# Antibody mutants against a head decoration protein

The target is the head decoration protein of an Acidimicrobiia bacterium, possibly a single domain of it.

Target sequence: MGQQIEISSVVTLDSIALFETDRSITGQDGIGYDAAPEDSTTPPADLAVRLFDAVPGLERVYVASNQVTAKRATDWDEDSLATAKSVISGLFVHYVAN

Starting antibody, each chain numbered sequentially: VH: EVQLVQSGAEVKKPGASVKVSCKASGYTFKLHEIYWVRQAPGQGLEWIGEIWPSTLKTNFNEKFKSRATLTVDTSTSTAYLELSSLRSEDTAVYYCARDLFGDYWGQGTLVTVSS VL: DIQMTQSPSSLSASVGDRVTITCKASQNVIKLLAWFQQKPGKAPKGLIYSASNLYSGVPSRFSGSGSGTDFTLTISSLQPEDFATYYCQQVYSEPYTFGQGTKVEIK

Folding the sequences together gives this model.
């Protein structure tokens, strides 16, 4: 049973957005993606797959602790930000316990 | 443990090329980008470029773009920087580093360009 | 290119002192700023990522703050092993430029 991630702040500048969350996604190690990873079995990889699938023009995602940094080919707008927030917030909501 | 181990020091003449290796261990090589930085003697740090082992995508500082080549060999978990048309001002220690924020660094490779 | 300017270029301090180093970006880099420590003859070592987050194993006497264009590295109580050169780096826009460095020396 997953809990919805709360996004405590969003800062955007041009094509880059920084999302801060209420919990760590990776622990202390960071990991970056320049395309959707083939293996999505870890939370950061699952997040990357979902973001690359949902956000048009996404070029890079970096996830470290409670921070998600995302770069698009074009500037972030209200619609693309709303989409990214929804993906991040919902990361754990649909997990099925095994 | 994450480790980046670089090839040994090189001495080159102006106009030559050098190829520096950076062998990675302790992590899944193709999940983390490698970037390259140099430091001339007594000077600061200068970013050269980066490579993403999963996609082979590269990005360069325009200063080096015409002379630098970044490659990887995923079978040996090794990244390479090749710098051509060397000049005396290319004398520096060359470092590889992992990921956007440089969480792990190689030990450095001194390249000396001398006539 | 984004220019990163550190202040001071060098400082002298005693063990136990509070040391503050600043880094100013020529344009907004939000929080995409890292801090590094480098001792003579050694590779740089990562201290802080995303302006304020300590890497694992970095002593808690190190802290970072700032956003936008103005950033600060603070060492709350300087230790003998902290005498080194410190660099900031922006990773907002390529090329990912470094500050010129701040050398921390024994007073």
């Amino acid at each position: 049973m997953g809990q919805q991630i709360e996004i405590s702040s969003v800062v955007t500048l041009d094509s880059i957005a920084l999302f801060e969350t209420d919990r760590s996604i990776t622990g202390q190690d960071g990991i970056g993606y320049d395309a959707a990873p083939e293996d999505s079995t870890t939370p950061p990889a699952d997040l990357a797959v979902r973001l690359f699938d949902a956000v048009p023009g996404l070029e890079r995602v970096y996830v470290a602790s409670n921070q998600v940094t995302a770069k698009r080919a074009t500037d972030w707008d209200e619609d693309s930000l709303a989409t990214a927030k929804s993906v991040i917030s919902g990361l754990f909501v649909h997990y099925v316990a095994n | 443990e994450v480790q980046l181990v670089q090839s040994g020091a090189e001495v080159k003449k102006p106009g030559a090329s050098v190829k520096v290796s950076c062998k990675a261990s302790g992590y899944t090589f193709k999940l983390h980008e490698i970037y390259w930085v140099r430091q001339a003697p007594g000077q600061g740090l200068e970013w050269i470029g980066e490579i993403w082992p999963s996609t082979l995508k590269t990005n360069f500082n325009e200063k080096f773009k015409s002379r630098a080549t970044l490659t990887v060999d995923t079978s040996t978990s090794t990244a390479y920087l090749e710098l051509s048309s060397l000049r005396s001002e290319d004398t520096a220690v060359y470092y590889c580093a992992r990921d956007l924020f440089g969480d792990y660094w190689g030990q450095g490779t001194l390249v000396t360009v001398s006539s | 290119d984004i220019q990163m300017t550190q202040s001071p270029s060098s400082l002298s301090a005693s063990v136990g002192d509070r040391v503050t180093i600043t880094c100013k970006a020529s344009q907004n880099v939000i929080k995409l700023l890292a801090w590094f420590q480098q001792k003579p003859g050694k590779a740089p070592k990562g201290l802080i990522y995303s302006a304020s987050n300590l890497y694992s194993g970095v002593p808690s006497r190190f802290s970072g703050s700032g956003s936008g264009t103005d950033f600060t590295l603070t060492i709350s109580s300087l230790q003998p092993e902290d005498f080194a050169t410190y660099y900031c780096q922006q990773v907002y826009s390529e090329p990912y430029t470094f500050g010129q460095g701040t050398k921390v020396e024994i007073k």

All structures and effects on binding described here come from computational prediction, and none from laboratory measurement.

## Light CDR3 and the first two heavy loops

Light Tyr92 in CDR3 packs against target Leu13 and Ile16, and hydrogen-bonds to Asp14 and the Leu13 backbone. What does the mutation Tyr92 to Phe do?

Result: Predicted binding is stronger, and this mutant becomes the incumbent, the best design so far and the base for further mutations. Phe keeps both packing contacts without the hydrogen bonds, suggesting that this patch mainly rewards nonpolar surface.

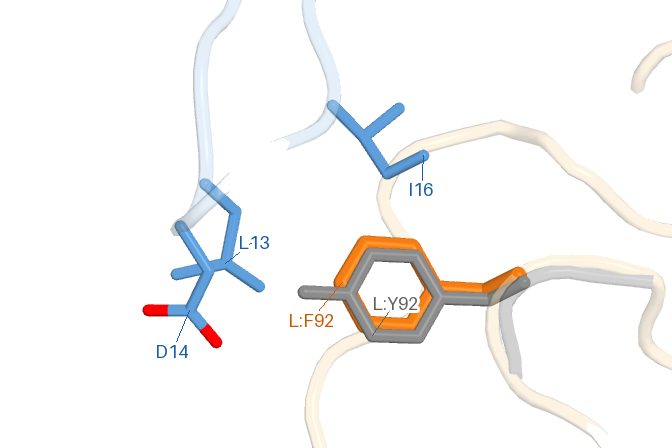
Light Tyr92 to Phe beside target Leu13, Asp14 and Ile16, with the old side chain gray, the new one orange and the target blue. In every panel, a dashed line is a polar contact in that particular model; only those that persist from model to model count as bonds in the text.

Heavy Leu31 in CDR1 rests on target Ile31, while heavy Trp52 in CDR2 covers target Gly32, Tyr33, Asp34 and Arg60. How does Leu31 to Asn fare together with Trp52 to Met?

Result: The pair is strongly disfavored by the calculation, which finds no reliable complex. Losing the broad ring is a plausible cause, but this mutant cannot separate the two mutations.

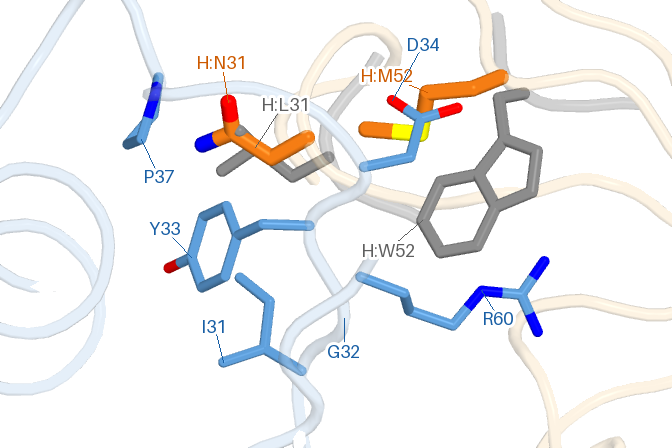
Heavy Trp52 to Met and Leu31 to Asn near target Ile31, Tyr33, Asp34 and Arg60.

Light Phe92 lies against target Leu13 and Ile16. What follows from Phe92 to Gly?

Result: Predicted affinity is lower. Gly only grazes Ile16, so the hydrophobic patch probably needs a side chain to cover it.

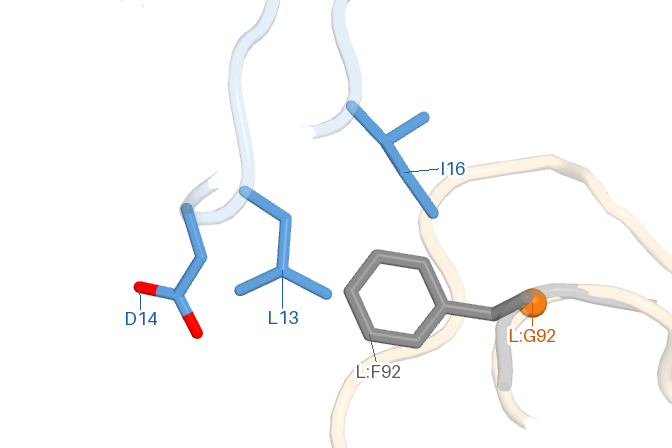
Light Phe92 to Gly beside target Leu13, Asp14 and Ile16.

Heavy Glu33 in CDR1 brushes target Arg60, and light Tyr96 in CDR3 hydrogen-bonds to it. What is the effect of heavy Glu33 to Asp with light Tyr96 to Lys?

Result: The combination is predicted to be very damaging, and the antibody has no dependable placement. Lys may set a positive charge against Arg60, although the shorter Asp could also contribute.

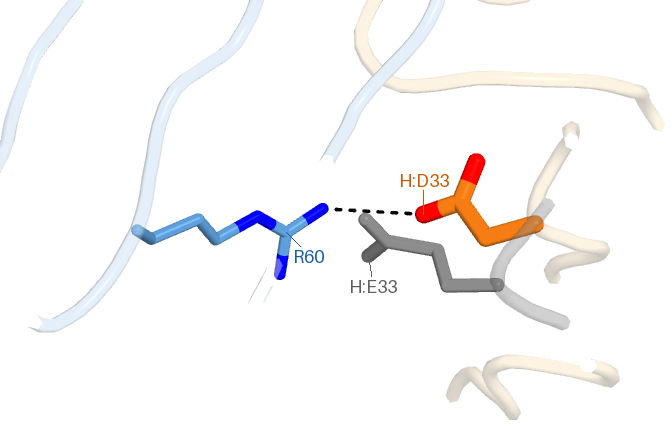
Heavy Glu33 to Asp beside target Arg60.

Heavy Leu31 meets target Ile31, heavy Trp52 spans Gly32 to Asp34 and Arg60, and light Phe92 covers Leu13 and Ile16. What happens with Leu31 to Gly, Trp52 to Ala and Phe92 to Met?

Result: Predicted binding is much weaker, with no convincing arrangement of the complex. Gly and Ala remove considerable packing surface, a likely cost, though no single mutation can be blamed.

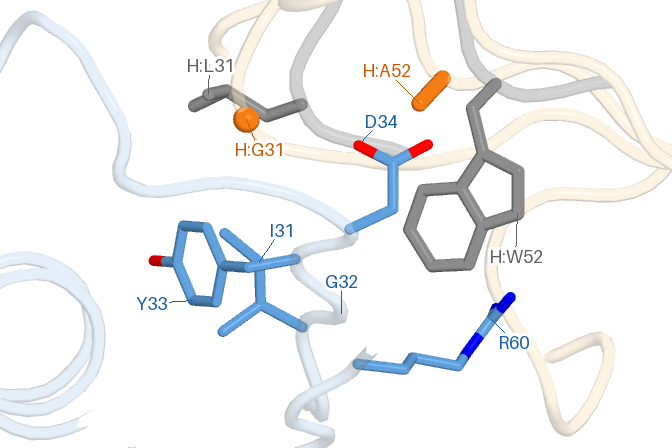
Heavy Trp52 to Ala and Leu31 to Gly near target Ile31, Tyr33, Asp34 and Arg60.

Heavy Leu31 packs against the target's strand residue Ile31. What does Leu31 to Asn do alone?

Result: It is predicted to be helpful, and Asn31 joins the incumbent. Asn still touches Ile31, while heavy Lys57 loses a hydrogen bond to the target Asp34 backbone, so the contacts do not explain the gain. The earlier Asn31 and Met52 result now points toward Met52.

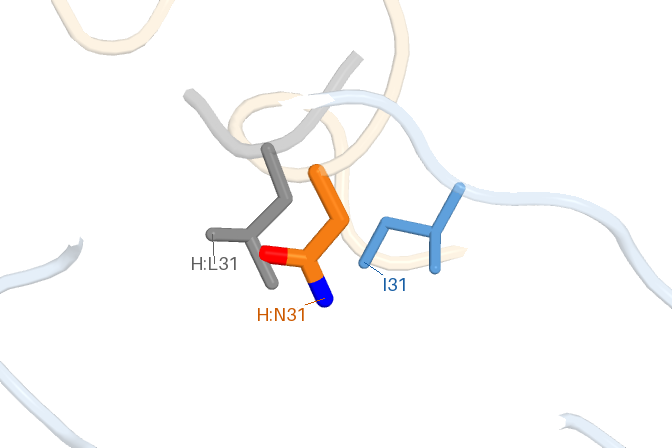
Heavy Leu31 to Asn beside target Ile31.

## Heavy CDR3 and light CDR1

Heavy Gly102 in CDR3 has no steady target contact, light Lys31 in CDR1 leans on target Leu18, and light Phe92 meets Leu13 and Ile16. How do Gly102 to Leu, Lys31 to Pro and Phe92 to Tyr combine?

Result: They are predicted to be very harmful, and no trustworthy complex emerges. Tyr92 undoes an earlier gain and Pro may distort light CDR1, but their shares are unknown.

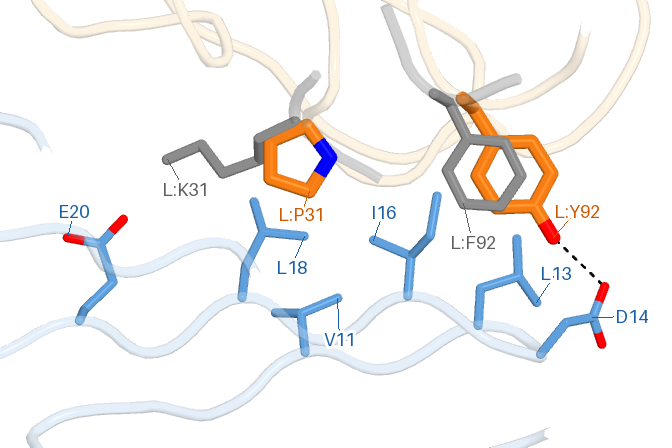
Light Phe92 to Tyr and Lys31 to Pro near target Leu13, Ile16, Leu18 and Glu20.

Heavy Leu100 in CDR3 packs against Tyr62 on a target strand. What comes of Leu100 to Val?

Result: Predicted affinity is far lower, and the binding position becomes uncertain. Val is also hydrophobic, but it is shorter and branches next to the backbone, so it may miss Tyr62 or reshape the loop.

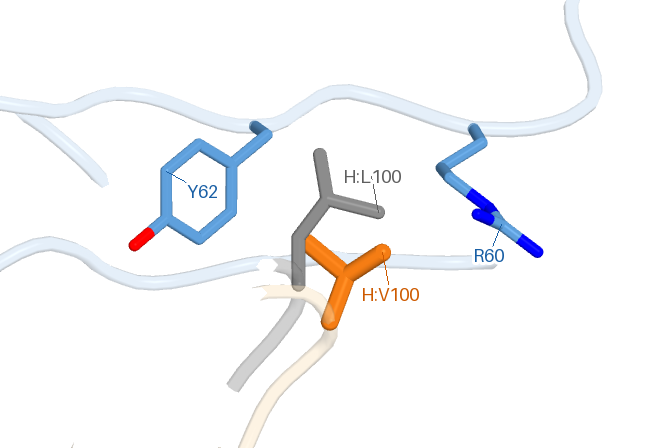
Heavy Leu100 to Val near target Arg60 and Tyr62.

Light Leu32 in CDR1 sits against Thr69 on a target strand. What about Leu32 to Ser?

Result: The calculation strongly disfavors this mutant and cannot place it with confidence. Small, polar Ser probably leaves a gap where Leu supplies nonpolar packing.

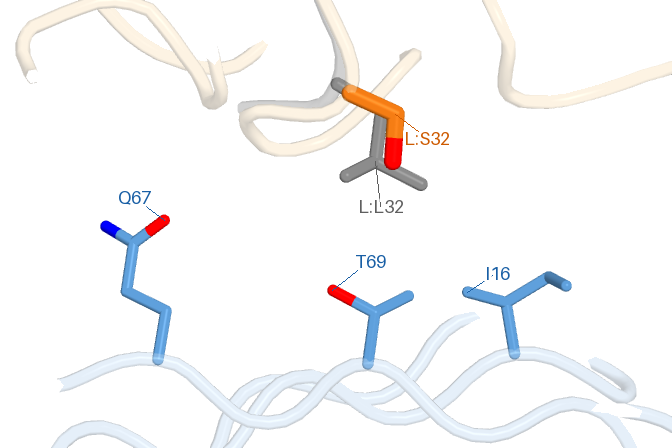
Light Leu32 to Ser near target Ile16, Gln67 and Thr69.

## Heavy CDR2 and target Asp34

Heavy Trp52 lies across target Gly32, Tyr33, Asp34 and Arg60. How does Trp52 to Tyr compare?

Result: Predicted binding is weaker. Tyr loses Tyr33, keeps the other contacts and adds a hydrogen bond to Arg60. That bond may not repay the cost of partly burying a hydroxyl.

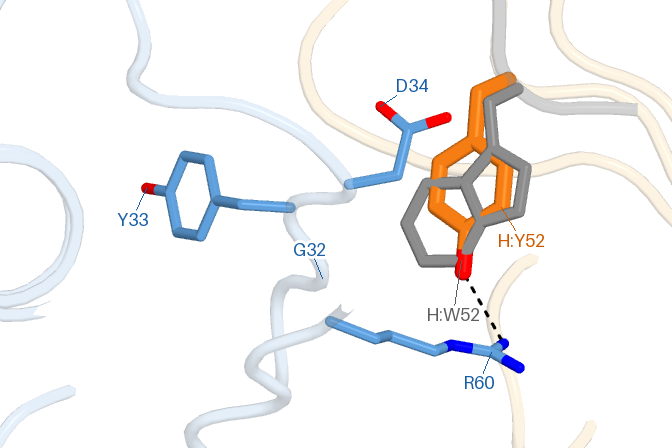
Heavy Trp52 to Tyr beside target Gly32, Tyr33, Asp34 and Arg60.

Heavy Trp52 still covers those four target residues, whereas heavy Asp103 in CDR3 has no consistent contact. What do Trp52 to Phe and Asp103 to Ser do together?

Result: The pair is predicted to be advantageous, and both mutations enter the incumbent. Phe packs against Asp34 and Arg60, while Ser stays clear of the target. A ring without a hydroxyl may suit the site, or removing a negative charge may help against this acidic target; neither effect is isolated.

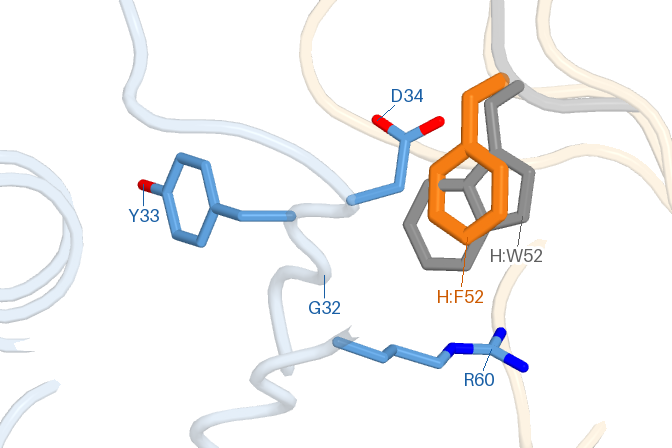
Heavy Trp52 to Phe beside target Gly32, Tyr33, Asp34 and Arg60.

Heavy Lys57 in CDR2 rests against Asp34 in a target loop. Light Val29 in CDR1 and light Glu94 in CDR3 lack steady contacts. What follows from Lys57 to Arg, Val29 to Ile and Glu94 to Gln?

Result: This mutant is disfavored by the calculation. Arg packs on Asp34 as Lys does, Ile stays out of contact, and Gln just reaches target Arg60. These contacts offer no clear explanation.

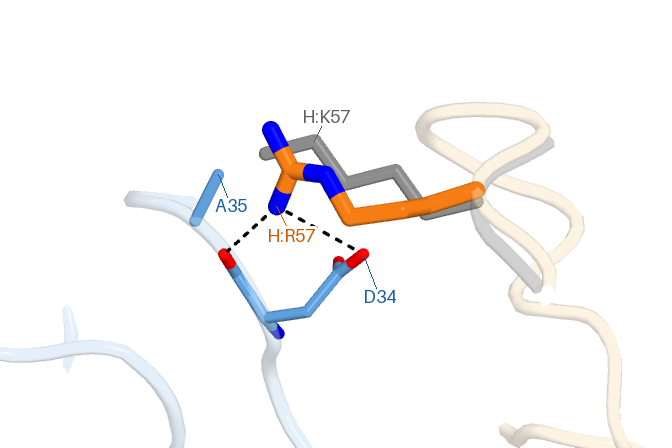
Heavy Lys57 to Arg beside target Asp34 and Ala35.

In the incumbent, heavy Lys57 touches target Asp34, and neither heavy Gly102 nor light Glu94 makes a steady contact. What follows from Lys57 to Arg, Gly102 to Leu and Glu94 to Gln?

Result: Predicted affinity is higher, and all three mutations are carried forward. Arg now adds a salt bridge and a backbone hydrogen bond to Asp34, Gln grazes Arg60, and Leu has no steady contact. Elsewhere, heavy Tyr35 gains a hydrogen bond to target Arg60, heavy Glu33 loses a salt bridge to it, and heavy Tyr104 comes to pack on target Asp29.

The previous mutant shares Arg57 and Gln94, so the difference lies in adding Leu102, omitting Ile29, or both. Leu102 might act indirectly by shaping heavy CDR3.

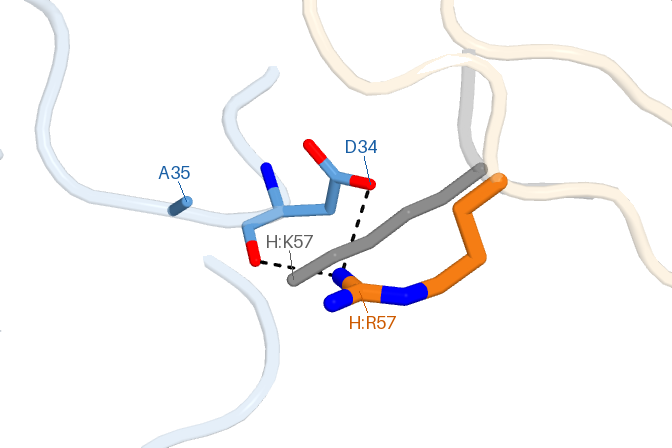
Heavy Lys57 to Arg next to target Asp34 and Ala35.

## Around target Leu13, Ile31 and Arg60

Heavy Asp99 in CDR3 lightly touches target Gly30 and Tyr62, and light Ile30 in CDR1 packs against Val11 and Leu13. What is the effect of Asp99 to Lys with Ile30 to Arg?

Result: The pair is predicted to be severely damaging, leaving no credible docking. Arg brings charge to a hydrophobic patch, and Lys reverses a charge within CDR3. Either could be responsible.

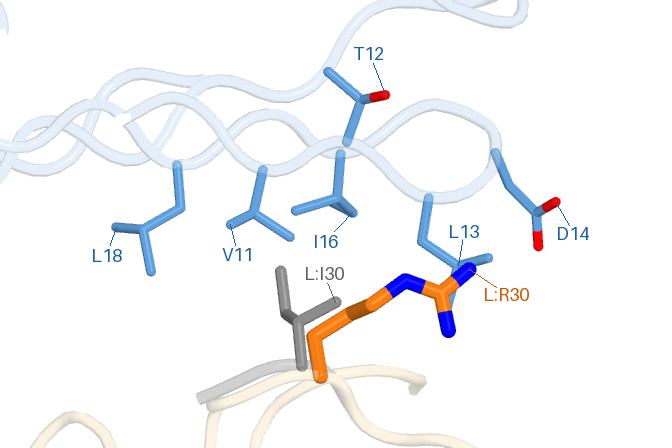
Light Ile30 to Arg, laid onto the earlier design's pose, near target Val11, Leu13, Ile16 and Leu18.

Heavy His32 in CDR1 packs on target Ile31, and heavy Glu50 in CDR2 forms a salt bridge with Arg60. How do His32 to Trp and Glu50 to Lys fare?

Result: Predicted binding is far weaker, and the model settles on no reliable orientation. Lys would probably repel Arg60, and bulky Trp may also crowd the surface around Ile31.

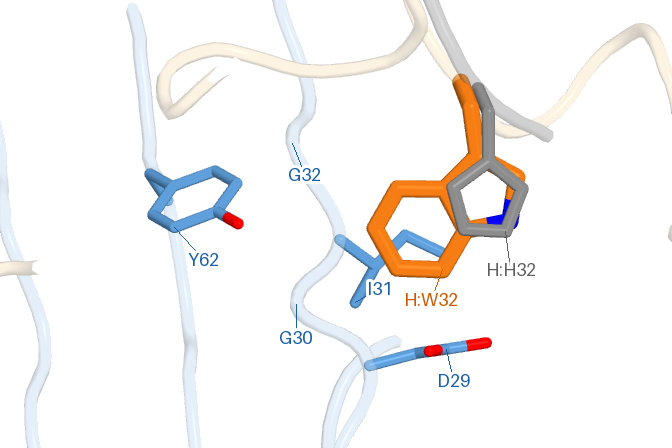
Heavy His32 to Trp, laid onto the earlier design's pose, near target Gly30, Ile31, Gly32 and Tyr62.

Light Phe92 continues to cover target Leu13 and Ile16. What does Phe92 to Met do alone?

Result: It is predicted to be tolerated, with essentially no change, and the incumbent keeps Phe. Met makes the same two contacts. Together with the Tyr and Gly results, this suggests that nonpolar bulk matters here more than aromaticity.

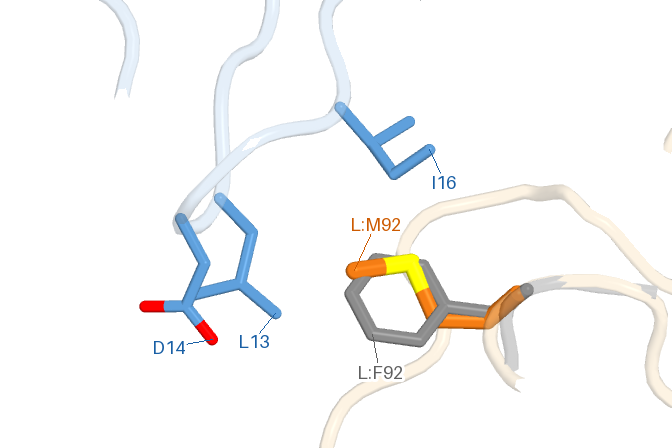
Light Phe92 to Met beside target Leu13, Asp14 and Ile16.

Heavy Glu50 pairs its charge with target Arg60. What happens with Glu50 to Thr?

Result: This single mutation is predicted to be very harmful, and no confident complex remains. Short, neutral Thr cannot form the salt bridge, which appears to be an anchor of the interface.

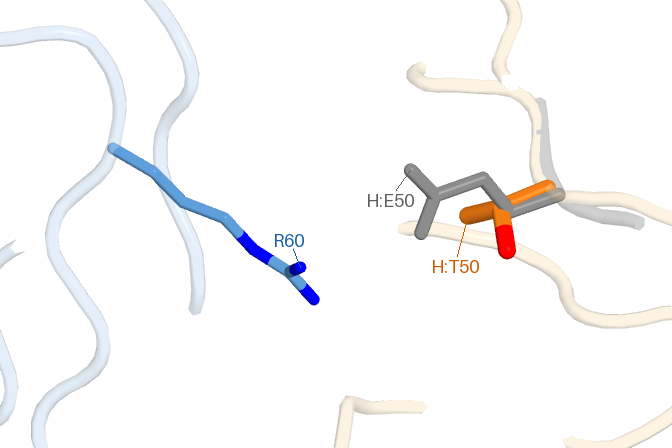
Heavy Glu50 to Thr beside target Arg60.

Heavy His32 meets target Ile31, heavy Phe52 packs on Tyr33, Asp34 and Arg60, and light Ser56 in CDR2 touches Gln28. What comes of His32 to Glu, Phe52 to Tyr and Ser56 to His?

Result: Predicted affinity is much lower. Glu still touches Ile31, His loses Gln28, and Tyr again gives up Tyr33 while hydrogen-bonding to Arg60. Heavy Glu33 regains its salt bridge to Arg60, and heavy Asp99 gains a hydrogen bond to target Tyr62. Charge beside Ile31 and the hydroxyl at 52 may outweigh these bonds, but the causes are not separated.

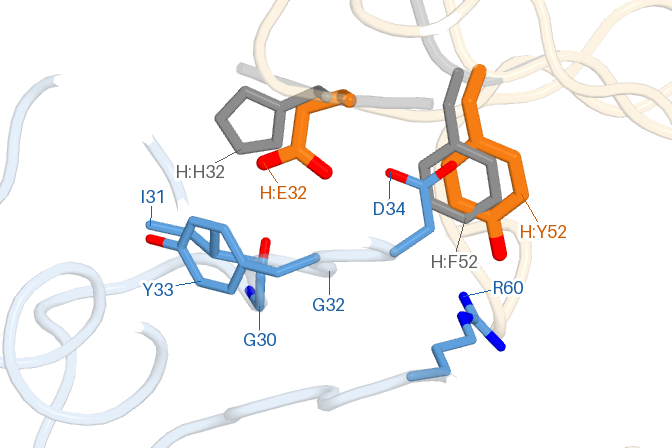
Heavy Phe52 to Tyr and His32 to Glu near target Ile31, Tyr33, Asp34 and Arg60.

## What the predictions favor

The best design carries heavy Leu31 to Asn, Trp52 to Phe, Lys57 to Arg, Gly102 to Leu and Asp103 to Ser, plus light Tyr92 to Phe and Glu94 to Gln. Its interface is confidently modelled, and its predicted binding is far stronger than that of the starting antibody.

Its sequence: VH: EVQLVQSGAEVKKPGASVKVSCKASGYTFKNHEIYWVRQAPGQGLEWIGEIFPSTLRTNFNEKFKSRATLTVDTSTSTAYLELSSLRSEDTAVYYCARDLFLSYWGQGTLVTVSS VL: DIQMTQSPSSLSASVGDRVTITCKASQNVIKLLAWFQQKPGKAPKGLIYSASNLYSGVPSRFSGSGSGTDFTLTISSLQPEDFATYYCQQVFSQPYTFGQGTKVEIK

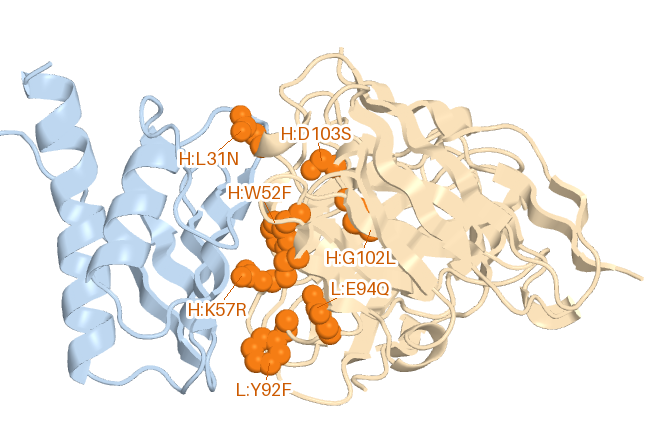
The whole final complex, with the target pale blue, the antibody pale orange and side chains that differ from the start as orange spheres.

The predictions favor an acidic partner for target Arg60 at heavy 50, accompanied by hydrogen bonds from heavy Tyr35 and light Tyr96. Beside it they favor a ring at heavy 52, preferably Phe or Trp. Target Asp34 pairs with heavy Arg57 and Thr55, and target Asp29 with heavy Arg98 and Tyr104, although these contacts are not tested individually.

On the target's strands, the calculations favor nonpolar cover: heavy Leu100 with Phe101 on Tyr62, light Leu32 on Thr69, light Ile30 on Val11 and Leu13, and Phe or Met at light 92 on Leu13 and Ile16.

They argue against shrinking heavy 100, light 32 or light 92, and against removing the acid at heavy 50. Less certainly, since the evidence comes from combined mutations, they disfavor losing the ring at heavy 52 and placing positive charge beside target Arg60 or Leu13. An extra hydrogen bond is no guarantee of a predicted gain, as Tyr shows at both light 92 and heavy 52.